Researcher: The target is a CARD domain-containing protein from Lymphocystivirus, possibly just one domain of it. The site is a mostly helical surface, and the binder is a nanobody.

Target sequence: MRTMNDVDILFKNRVMFIGNLSLSVINGLLDRLLEVKVFTESELEYCNEELKTKSDKIRFLVDSCRNKGNIASNIFLRVLYKLDNDVFSMIKF

Starting nanobody: QVQLVESGGGLVQAGGSLRLSCAASRSVTNPQLMGWYRQAPGKQRELVADILIHGSPEYADSVKGRFTIARDNAKNTAYLQMNSLKPEDTAVYYCNADNRGSSGIELWGQGTQVTVSS

Here is the predicted structure of the unmutated complex.
């Protein structure tokens, strides 16, 4: 009856995202999250300039969407579906 | 070979309700995305609603609050509940299933007519 919400889905799959998201997908996520105003330009700048590893960028993306709530986490999943169907197919619900 | 079977269309008065169903055949098990598009005469086909495999729906602005999409993965079926129907909802409604992670397979139903009379 109750289903796992999208915040929890992002958390459950956090390690998988770190292991499988490419830099091009990370950049696509950042661009689309800015476009739909989930992220600000300051958040993009922080991620692009202050975080040095792909893994740290992924942690920031996932944790930031989770902290912003279910709507932001849903947008992350919808954008991932469009950008990388192979990684989306690996999600455990 | 028909892999998506739509049902539930028909004629209804404005303010009424209809429920569309779309059953995917067993050879198309639990598509990652299922949904409906509609096409009125002389217009381009447009997205109405779609729903991801885990139940995350999206709606066109013109139908938000009036239409509800759901899916039953055990039956490999999606449902579109259409309430508060308006004459501008009149169109052929096509079921769509998309499983891009499996080589980008996209399937379309034959369409079901929905006519809303004033």
């Amino acid at each position: 009856m109750r289903t796992m919400n999208d915040v929890d889905i992002l958390f459950k799959n956090r390690v998988m995202f770190i292991g499988n998201l490419s830099l091009s997908v990370i950049n696509g996520l950042l661009d689309r999250l800015l476009e739909v105003k989930v992220f600000t330009e300051s958040e993009l700048e922080y991620c692009n300039e202050e975080l040095k590893t792909k893994s740290d960028k992924i942690r920031f993306l996932v944790d930031s969407c989770r902290n912003k709530g279910n709507i932001a986490s849903n947008i992350f999943l919808r954008v991932l579906y469009k950008l990388d169907n192979d990684v989306f197919s690996m999600i455990k619900f | 070979q028909v892999q998506l079977v739509e049902s539930g269309g028909g004629l209804v008065q404005a303010g009424g309700s209809l429920r569309l169903s779309c059953a995917a055949s067993r050879s198309v098990t639990n598509p990652q995305l299922m949904g409906w598009y509609r096409q009125a005469p002389g217009k381009q086909r447009e997205l109405v609603a779609d729903i991801l495999i885990h139940g995350s729906p999206e709606y066109a602005d013109s139908v938000k609050g009036r239409f509800t999409i759901a899916r039953d993965n055990a039956k490999n079926t999606a449902y579109l509940q259409m309430n508060s129907l308006k004459p501008e909802d009149t169109a052929v409604y096509y079921c769509n299933a998309d499983n891009r992670g499996s080589s980008g397979i996209e399937l379309w139903g034959q369409g079901t007519q929905v006519t809303v009379s004033s």

How do they meet?

Modeller: Every structure and outcome here is computed, not measured. Numbering runs sequentially along each chain, without an antibody scheme.

In the binder's CDR1, Gln32 and Leu33 rest against target Tyr81, with Gln32 also reaching Phe88 and Ser89. In CDR2, Asp50 and Glu58 form salt bridges with target Arg78, which Leu52 and Ser56 also touch. Binder Ile53 and His54 lie against target Phe93, and His54 also meets Asp6 and Ile9. In CDR3, Asp98 contacts target Tyr81, and Arg100 touches target Asn85.

Researcher: Each step edits the template, meaning the best design so far. The first is Ser56→Ala in CDR2, where serine hydrogen-bonds to target Asn74 and has a backbone hydrogen bond with Arg78. What happens?

Modeller: The edit is predicted to be harmful, so serine stays. No reliable pose emerges. Alanine lacks the hydroxyl, so losing the bond to Asn74 is a plausible cause.

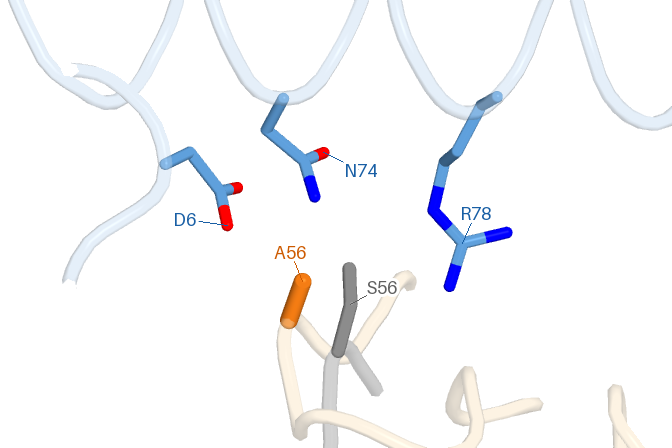
Ser56→Ala, with the old side chain in gray, the new one in orange, and target Asp6, Asn74 and Arg78 in blue. Each close-up shows one of several predicted models, with close polar atoms joined by dashes; the description keeps to bonds found in a majority of the models.

Researcher: What about Asp98→Phe in CDR3? The aspartate hydrogen-bonds with target Tyr81, including through the backbone.

Modeller: By the model, this variant is less likely to bind, and it is dropped. Its placement is uncertain. A ring might seem a natural partner for tyrosine, but it apparently cannot replace the polar side chain here.

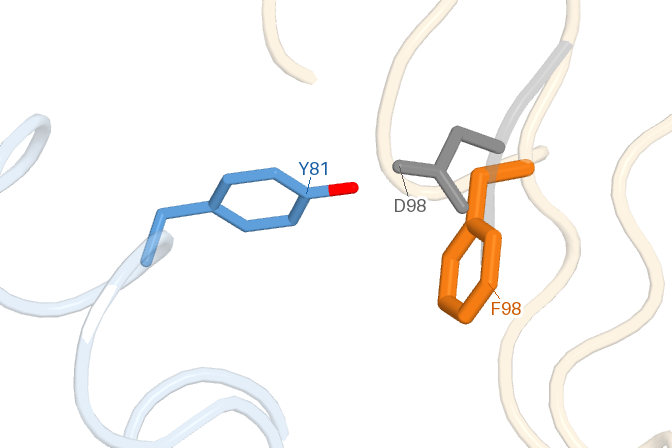
Asp98→Phe laid onto the template's pose, beside target Tyr81.

Researcher: Leu52→Gln changes a CDR2 residue nestled against target Arg78, Tyr81 and Phe88. How does it fare?

Modeller: It is predicted to be harmful, and leucine remains. The variant has no dependable pose. Glutamine probably puts a polar amide where the aromatic rings and arginine's carbon chain favor a nonpolar neighbor.

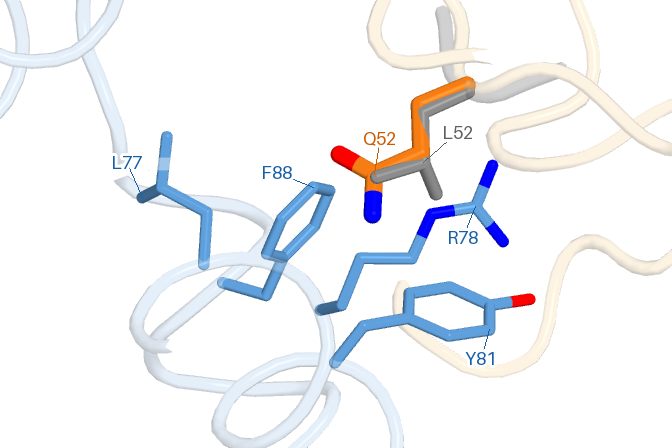
Leu52→Gln overlaid on the template's pose, with target Leu77, Arg78, Tyr81 and Phe88.

Researcher: And Ser102→Lys? This CDR3 serine has no stable contact with the target.

Modeller: That edit is predicted to be helpful, and Lys102 enters the template. The lysine has no stable contact either, while binder Asp98 trades its backbone hydrogen bond with target Tyr81 for packing against it. These contacts do not clearly explain the gain.

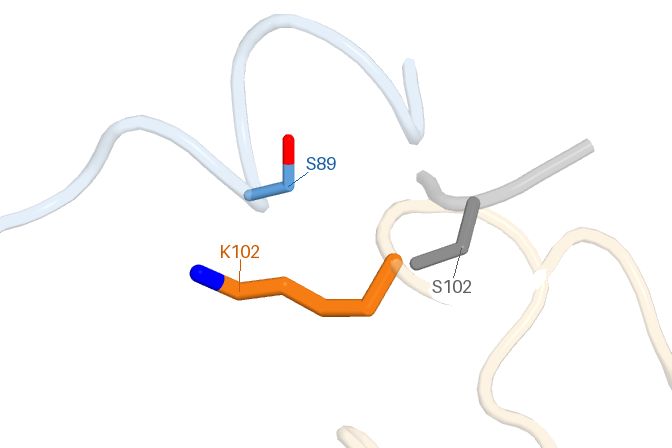
Ser102→Lys near target Ser89, with the earlier binder laid onto the new pose.

Researcher: Ser56→Asp replaces the serine that bonds with target Asn74 and Arg78. What does a negative charge do there?

Modeller: It makes the design far less likely to bind, by the model, so Ser56 is retained. No trustworthy pose results. Aspartate might be repelled by target Asp6 or the binder's own acids around Arg78. Taken with alanine, this suggests a preference for a small, neutral hydrogen-bonding group.

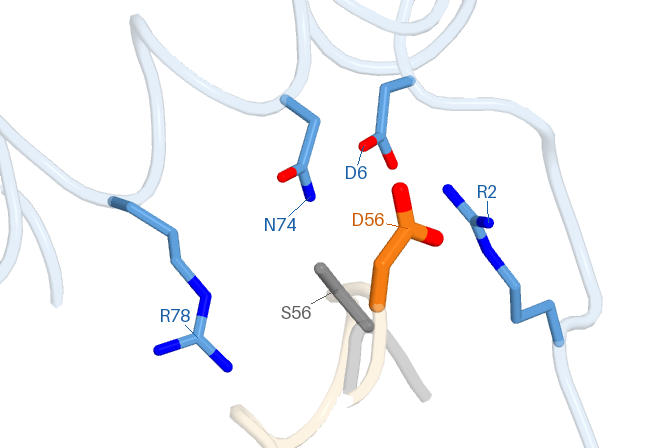
Asp from Ser56→Asp placed on the template's pose, among target Arg2, Asp6, Asn74 and Arg78.

Researcher: In CDR3, Gly101 only grazes target Asn85. What comes of Gly101→Ser?

Modeller: It is predicted to be harmless but brings no real gain, so the template keeps glycine. Serine finds no lasting target contact, which suggests that a small side chain is tolerated in the loop as it currently sits.

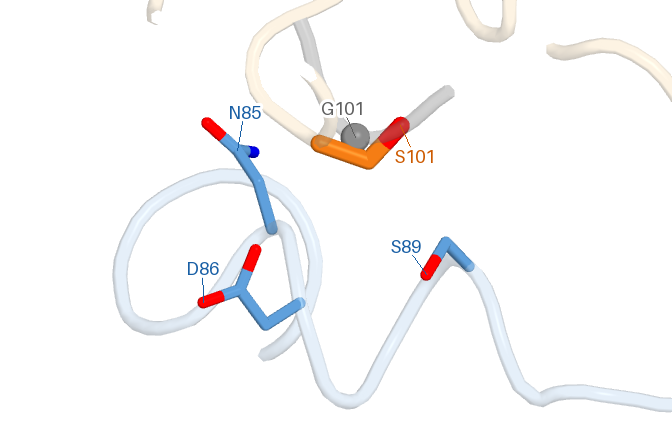
Gly101→Ser with target Asn85, Asp86 and Ser89.

Researcher: Gln32→Asn shortens a CDR1 side chain that now lies against target Tyr81, Phe88 and Ser89. What is the result?

Modeller: The design is more likely to bind, by the model, and becomes the template. Asn32 still touches both rings and hydrogen-bonds to target Asn85 and Ser89, although binder Leu52 loses contact with Tyr81. The shorter side chain seems to position its amide better for those polar partners.

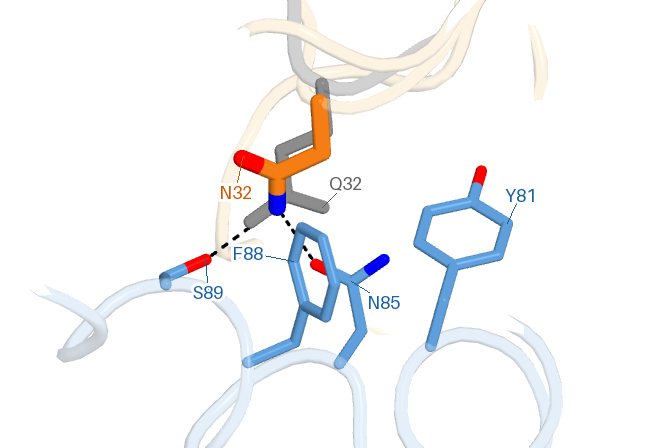
Gln32→Asn with target Tyr81, Asn85, Phe88 and Ser89.

Researcher: That leaves binder Leu52 against target Arg78 and Phe88. How about Leu52→Tyr?

Modeller: This is predicted to be very harmful and is not kept. The complex cannot be placed with confidence. Despite the aromatic neighbors, tyrosine may be too bulky, or its hydroxyl too polar, for the space leucine fills.

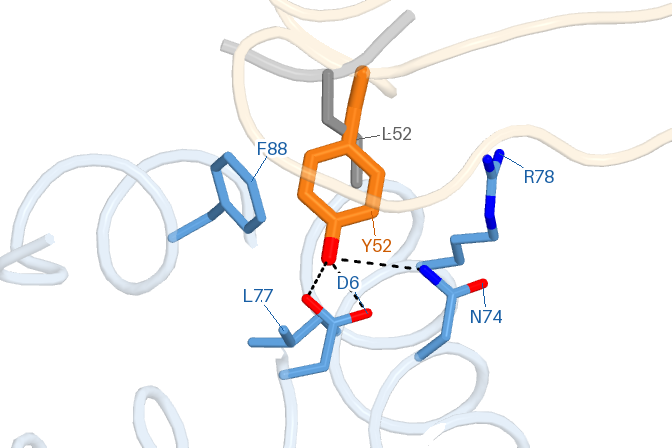
Leu52→Tyr with target Asp6, Asn74, Leu77, Arg78 and Phe88.

Researcher: Asp98→Arg reverses a CDR3 charge. At this point the aspartate simply leans on target Tyr81. What follows?

Modeller: The reversal is predicted to be helpful, and Arg98 is carried forward. It lies against both Tyr81 and Asn85 of the target. Elsewhere, binder Leu52 regains Tyr81, Ile53 reaches target Phe88, and Asn99 gains a backbone hydrogen bond with Asn85. Arginine's reach may help seat both CDR2 and CDR3; no salt bridge appears for it.

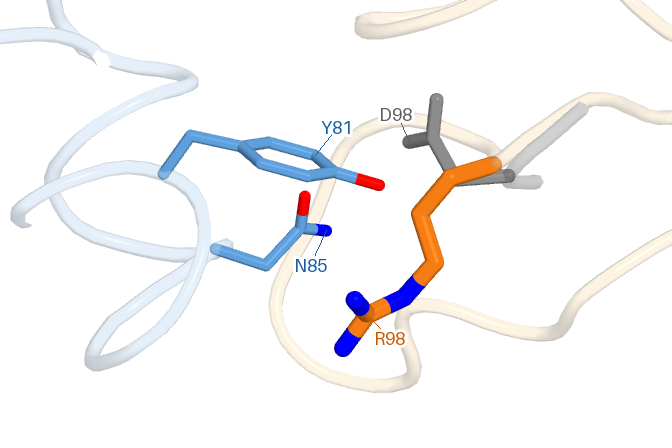
Asp98→Arg beside target Tyr81 and Asn85.

Researcher: Next door is Asn99→Thr, at the residue making that backbone bond with target Asn85. Does it matter?

Modeller: By the model, the threonine version is more likely to bind, so it becomes the template. The same bond persists, and the contacts offer no explanation. Threonine's branched side chain might steady the loop.

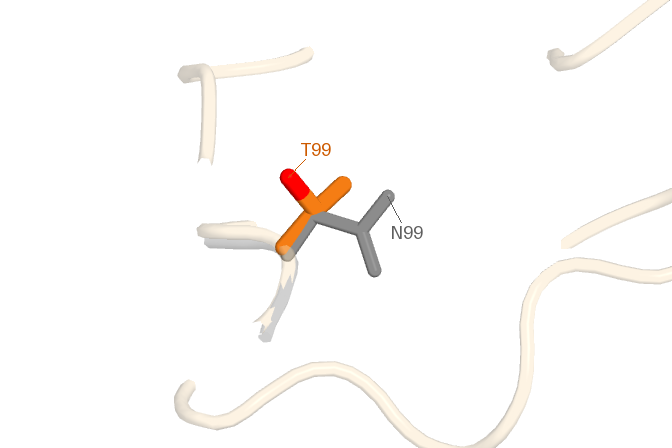
Asn99→Thr, with no target residue close enough to be drawn.

Researcher: What of Ile51→Trp in CDR2? The isoleucine only brushes target Arg78.

Modeller: It is predicted to be severely harmful, and Ile51 stays. There is no convincing pose. A residue with little target contact can still support its loop, and a large indole may displace the neighboring binder residues Asp50 and Leu52.

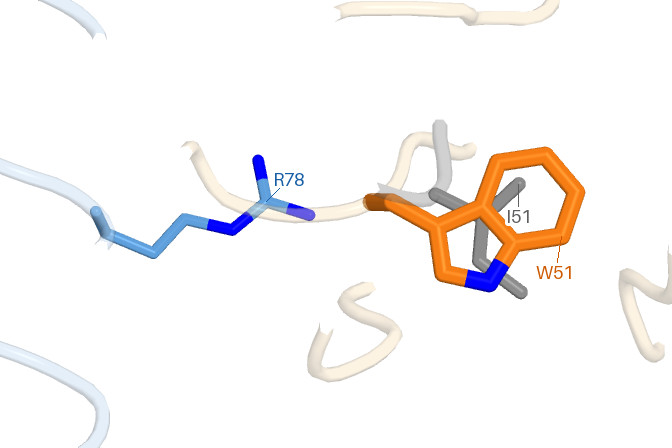
Ile51→Trp superimposed on the template's pose, near target Arg78.

Researcher: Arg98→Ser trims the side chain lying along target Tyr81 and Asn85. How does that step go?

Modeller: The variant is less likely to bind, by the model, so arginine is kept. Serine touches Tyr81 and hydrogen-bonds to it, but no longer reaches Asn85. The new bond apparently does not make up for the lost reach.

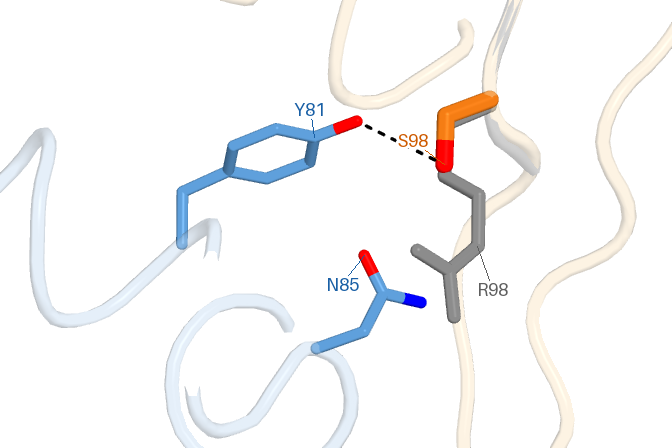
Arg98→Ser beside target Tyr81 and Asn85.

Researcher: Leu52→Glu puts an acid where leucine meets target Arg78, Tyr81 and Phe88. What is the prediction?

Modeller: Strongly harmful, leaving the template unchanged. No pose is well supported. Pairing with Arg78 is conceivable, but binder Asp50 and Glu58 already lie by that residue, and burying a carboxylate against the rings is probably costly.

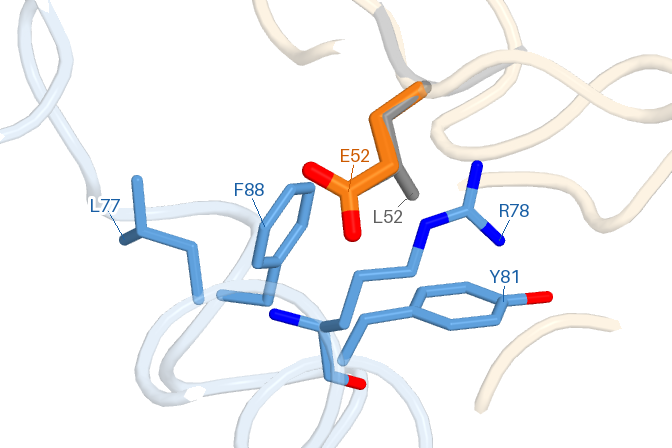
Leu52→Glu laid onto the template's pose, with target Leu77, Arg78, Tyr81 and Phe88.

Researcher: Binder Gly101 now has backbone hydrogen bonds with target Asn85 and Ser89. What does Gly101→Asn do?

Modeller: It is predicted to be harmful and is set aside. The bond with Ser89 survives, but the one with Asn85 goes, and binder Lys102 loses a contact it has acquired with target Asp86. Serine was tolerated before this position bonded to the target; the loop may now have less room for a side chain.

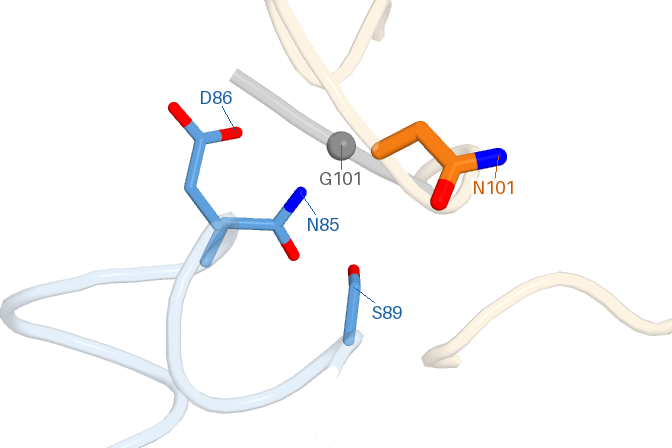
Gly101→Asn with target Asn85, Asp86 and Ser89.

Researcher: And Arg98→Phe, exchanging the arginine on target Tyr81 and Asn85 for a ring?

Modeller: By the model, that design is much less likely to bind, and Arg98 remains. Phenylalanine touches the same residues, while binder Arg100 loses contact with target Ser89. That hardly explains so large a drop, but phenylalanine also fares worse than aspartate here, suggesting that a polar end matters.

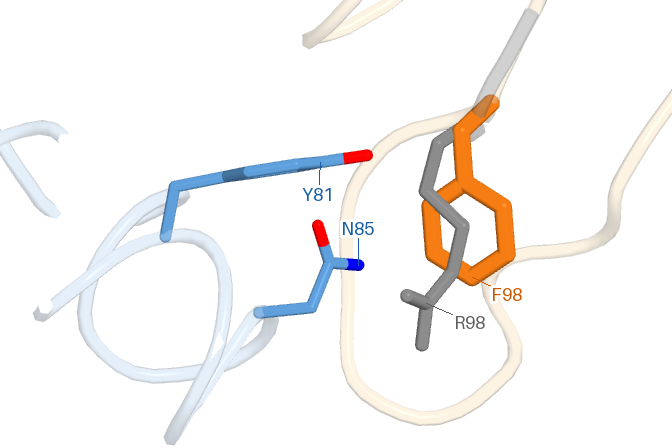
Arg98→Phe beside target Tyr81 and Asn85.

Researcher: Leu52→Arg brings a positive charge to the position touching target Arg78, Tyr81 and Phe88. How does it compare?

Modeller: It is predicted to be highly harmful, so leucine holds its place. The binding arrangement is unresolved, though crowding and repulsion from Arg78 are plausible. Glutamine, tyrosine, glutamate and arginine together point to a space suited to a medium-sized nonpolar group.

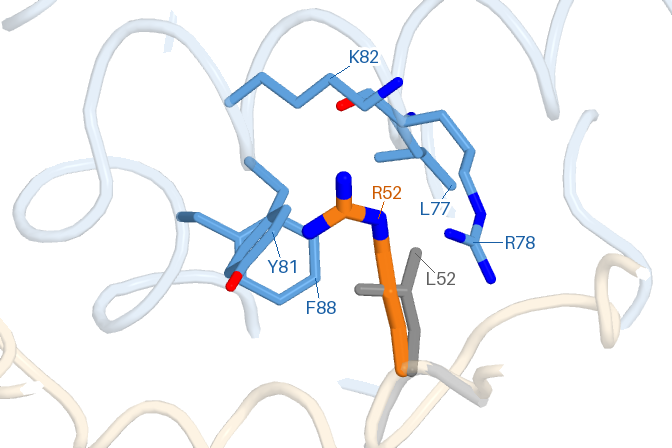
Leu52→Arg overlaid on the template's pose, with target Leu77, Arg78, Tyr81, Lys82 and Phe88.

Researcher: What happens with Gly101→Pro, given glycine's backbone bonds with target Asn85 and Ser89?

Modeller: Binding becomes less likely, by the model, and glycine stays. Proline rests against Ser89 but makes neither bond. Binder Arg100 also loses its packing against Ser89, as does Lys102 against target Asp86. Proline has no backbone NH and restricts backbone angles, which probably reshapes the loop.

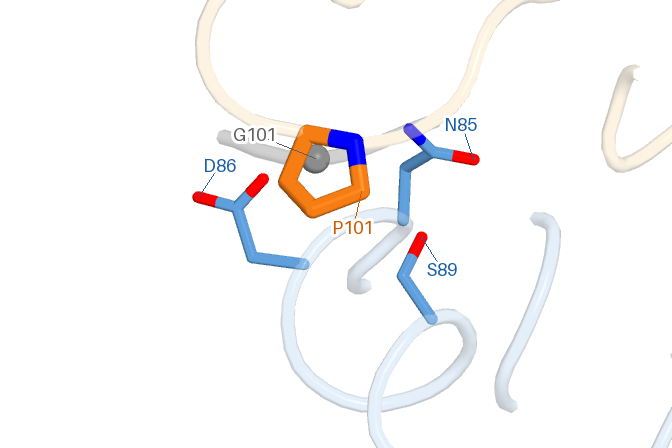
Gly101→Pro with target Asn85, Asp86 and Ser89.

Researcher: Pro31→Ile alters a CDR1 residue with no persistent target contact. What is its effect?

Modeller: The edit is predicted to be harmful and is not adopted. Isoleucine makes no persistent contact either, so the contacts leave this unexplained. Proline may help hold binder Asn32 in position.

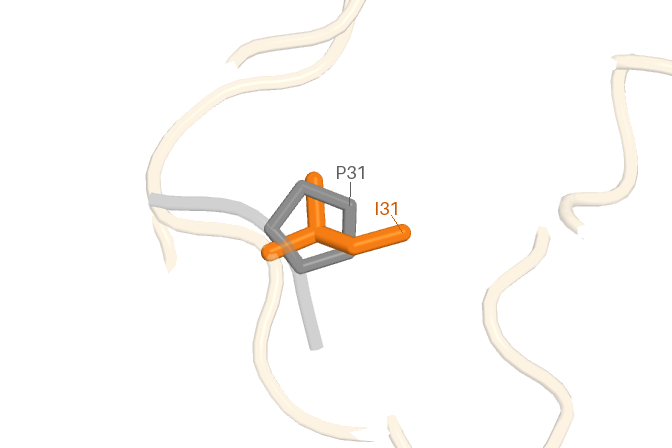
Pro31→Ile, with no target residue near enough to show.

Researcher: Which design is best overall?

Modeller: The one carrying Gln32→Asn/Asp98→Arg/Asn99→Thr/Ser102→Lys. By the model, it is far more likely to bind than the starting nanobody, and its interface is predicted with confidence.

Final sequence: QVQLVESGGGLVQAGGSLRLSCAASRSVTNPNLMGWYRQAPGKQRELVADILIHGSPEYADSVKGRFTIARDNAKNTAYLQMNSLKPEDTAVYYCNARTRGKSGIELWGQGTQVTVSS

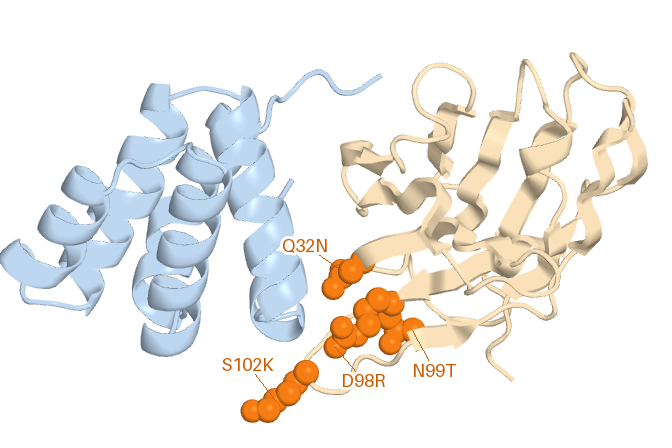
The whole final complex, with the target in pale blue, the binder in pale orange and the side chains that differ from the start as orange spheres.

Researcher: So what does this target want from a binder?

Modeller: The predictions favor compact packing on target Tyr81 and Phe88, surrounded by polar contacts. On the binder, that means a medium-sized nonpolar leucine at 52, a short amide at 32 for target Asn85 and Ser89, and a small hydroxyl at 56 for target Asn74. Binder Asp50 and Glu58 pair with target Arg78, while Ile53 and His54 cover target Phe93, although no step tests those positions.

In CDR3, they favor a long, polar-tipped arginine at 98, with Thr99, Gly101 and Lys102 in a loop that makes backbone hydrogen bonds with target Asn85, Asp86 and Ser89. They disfavor polar, charged or bulky replacements at 52, alanine or aspartate at 56, phenylalanine or serine at 98, and asparagine or proline at 101. They also favor keeping binder Pro31 and Ile51, which may shape the loops despite making little or no contact with the target.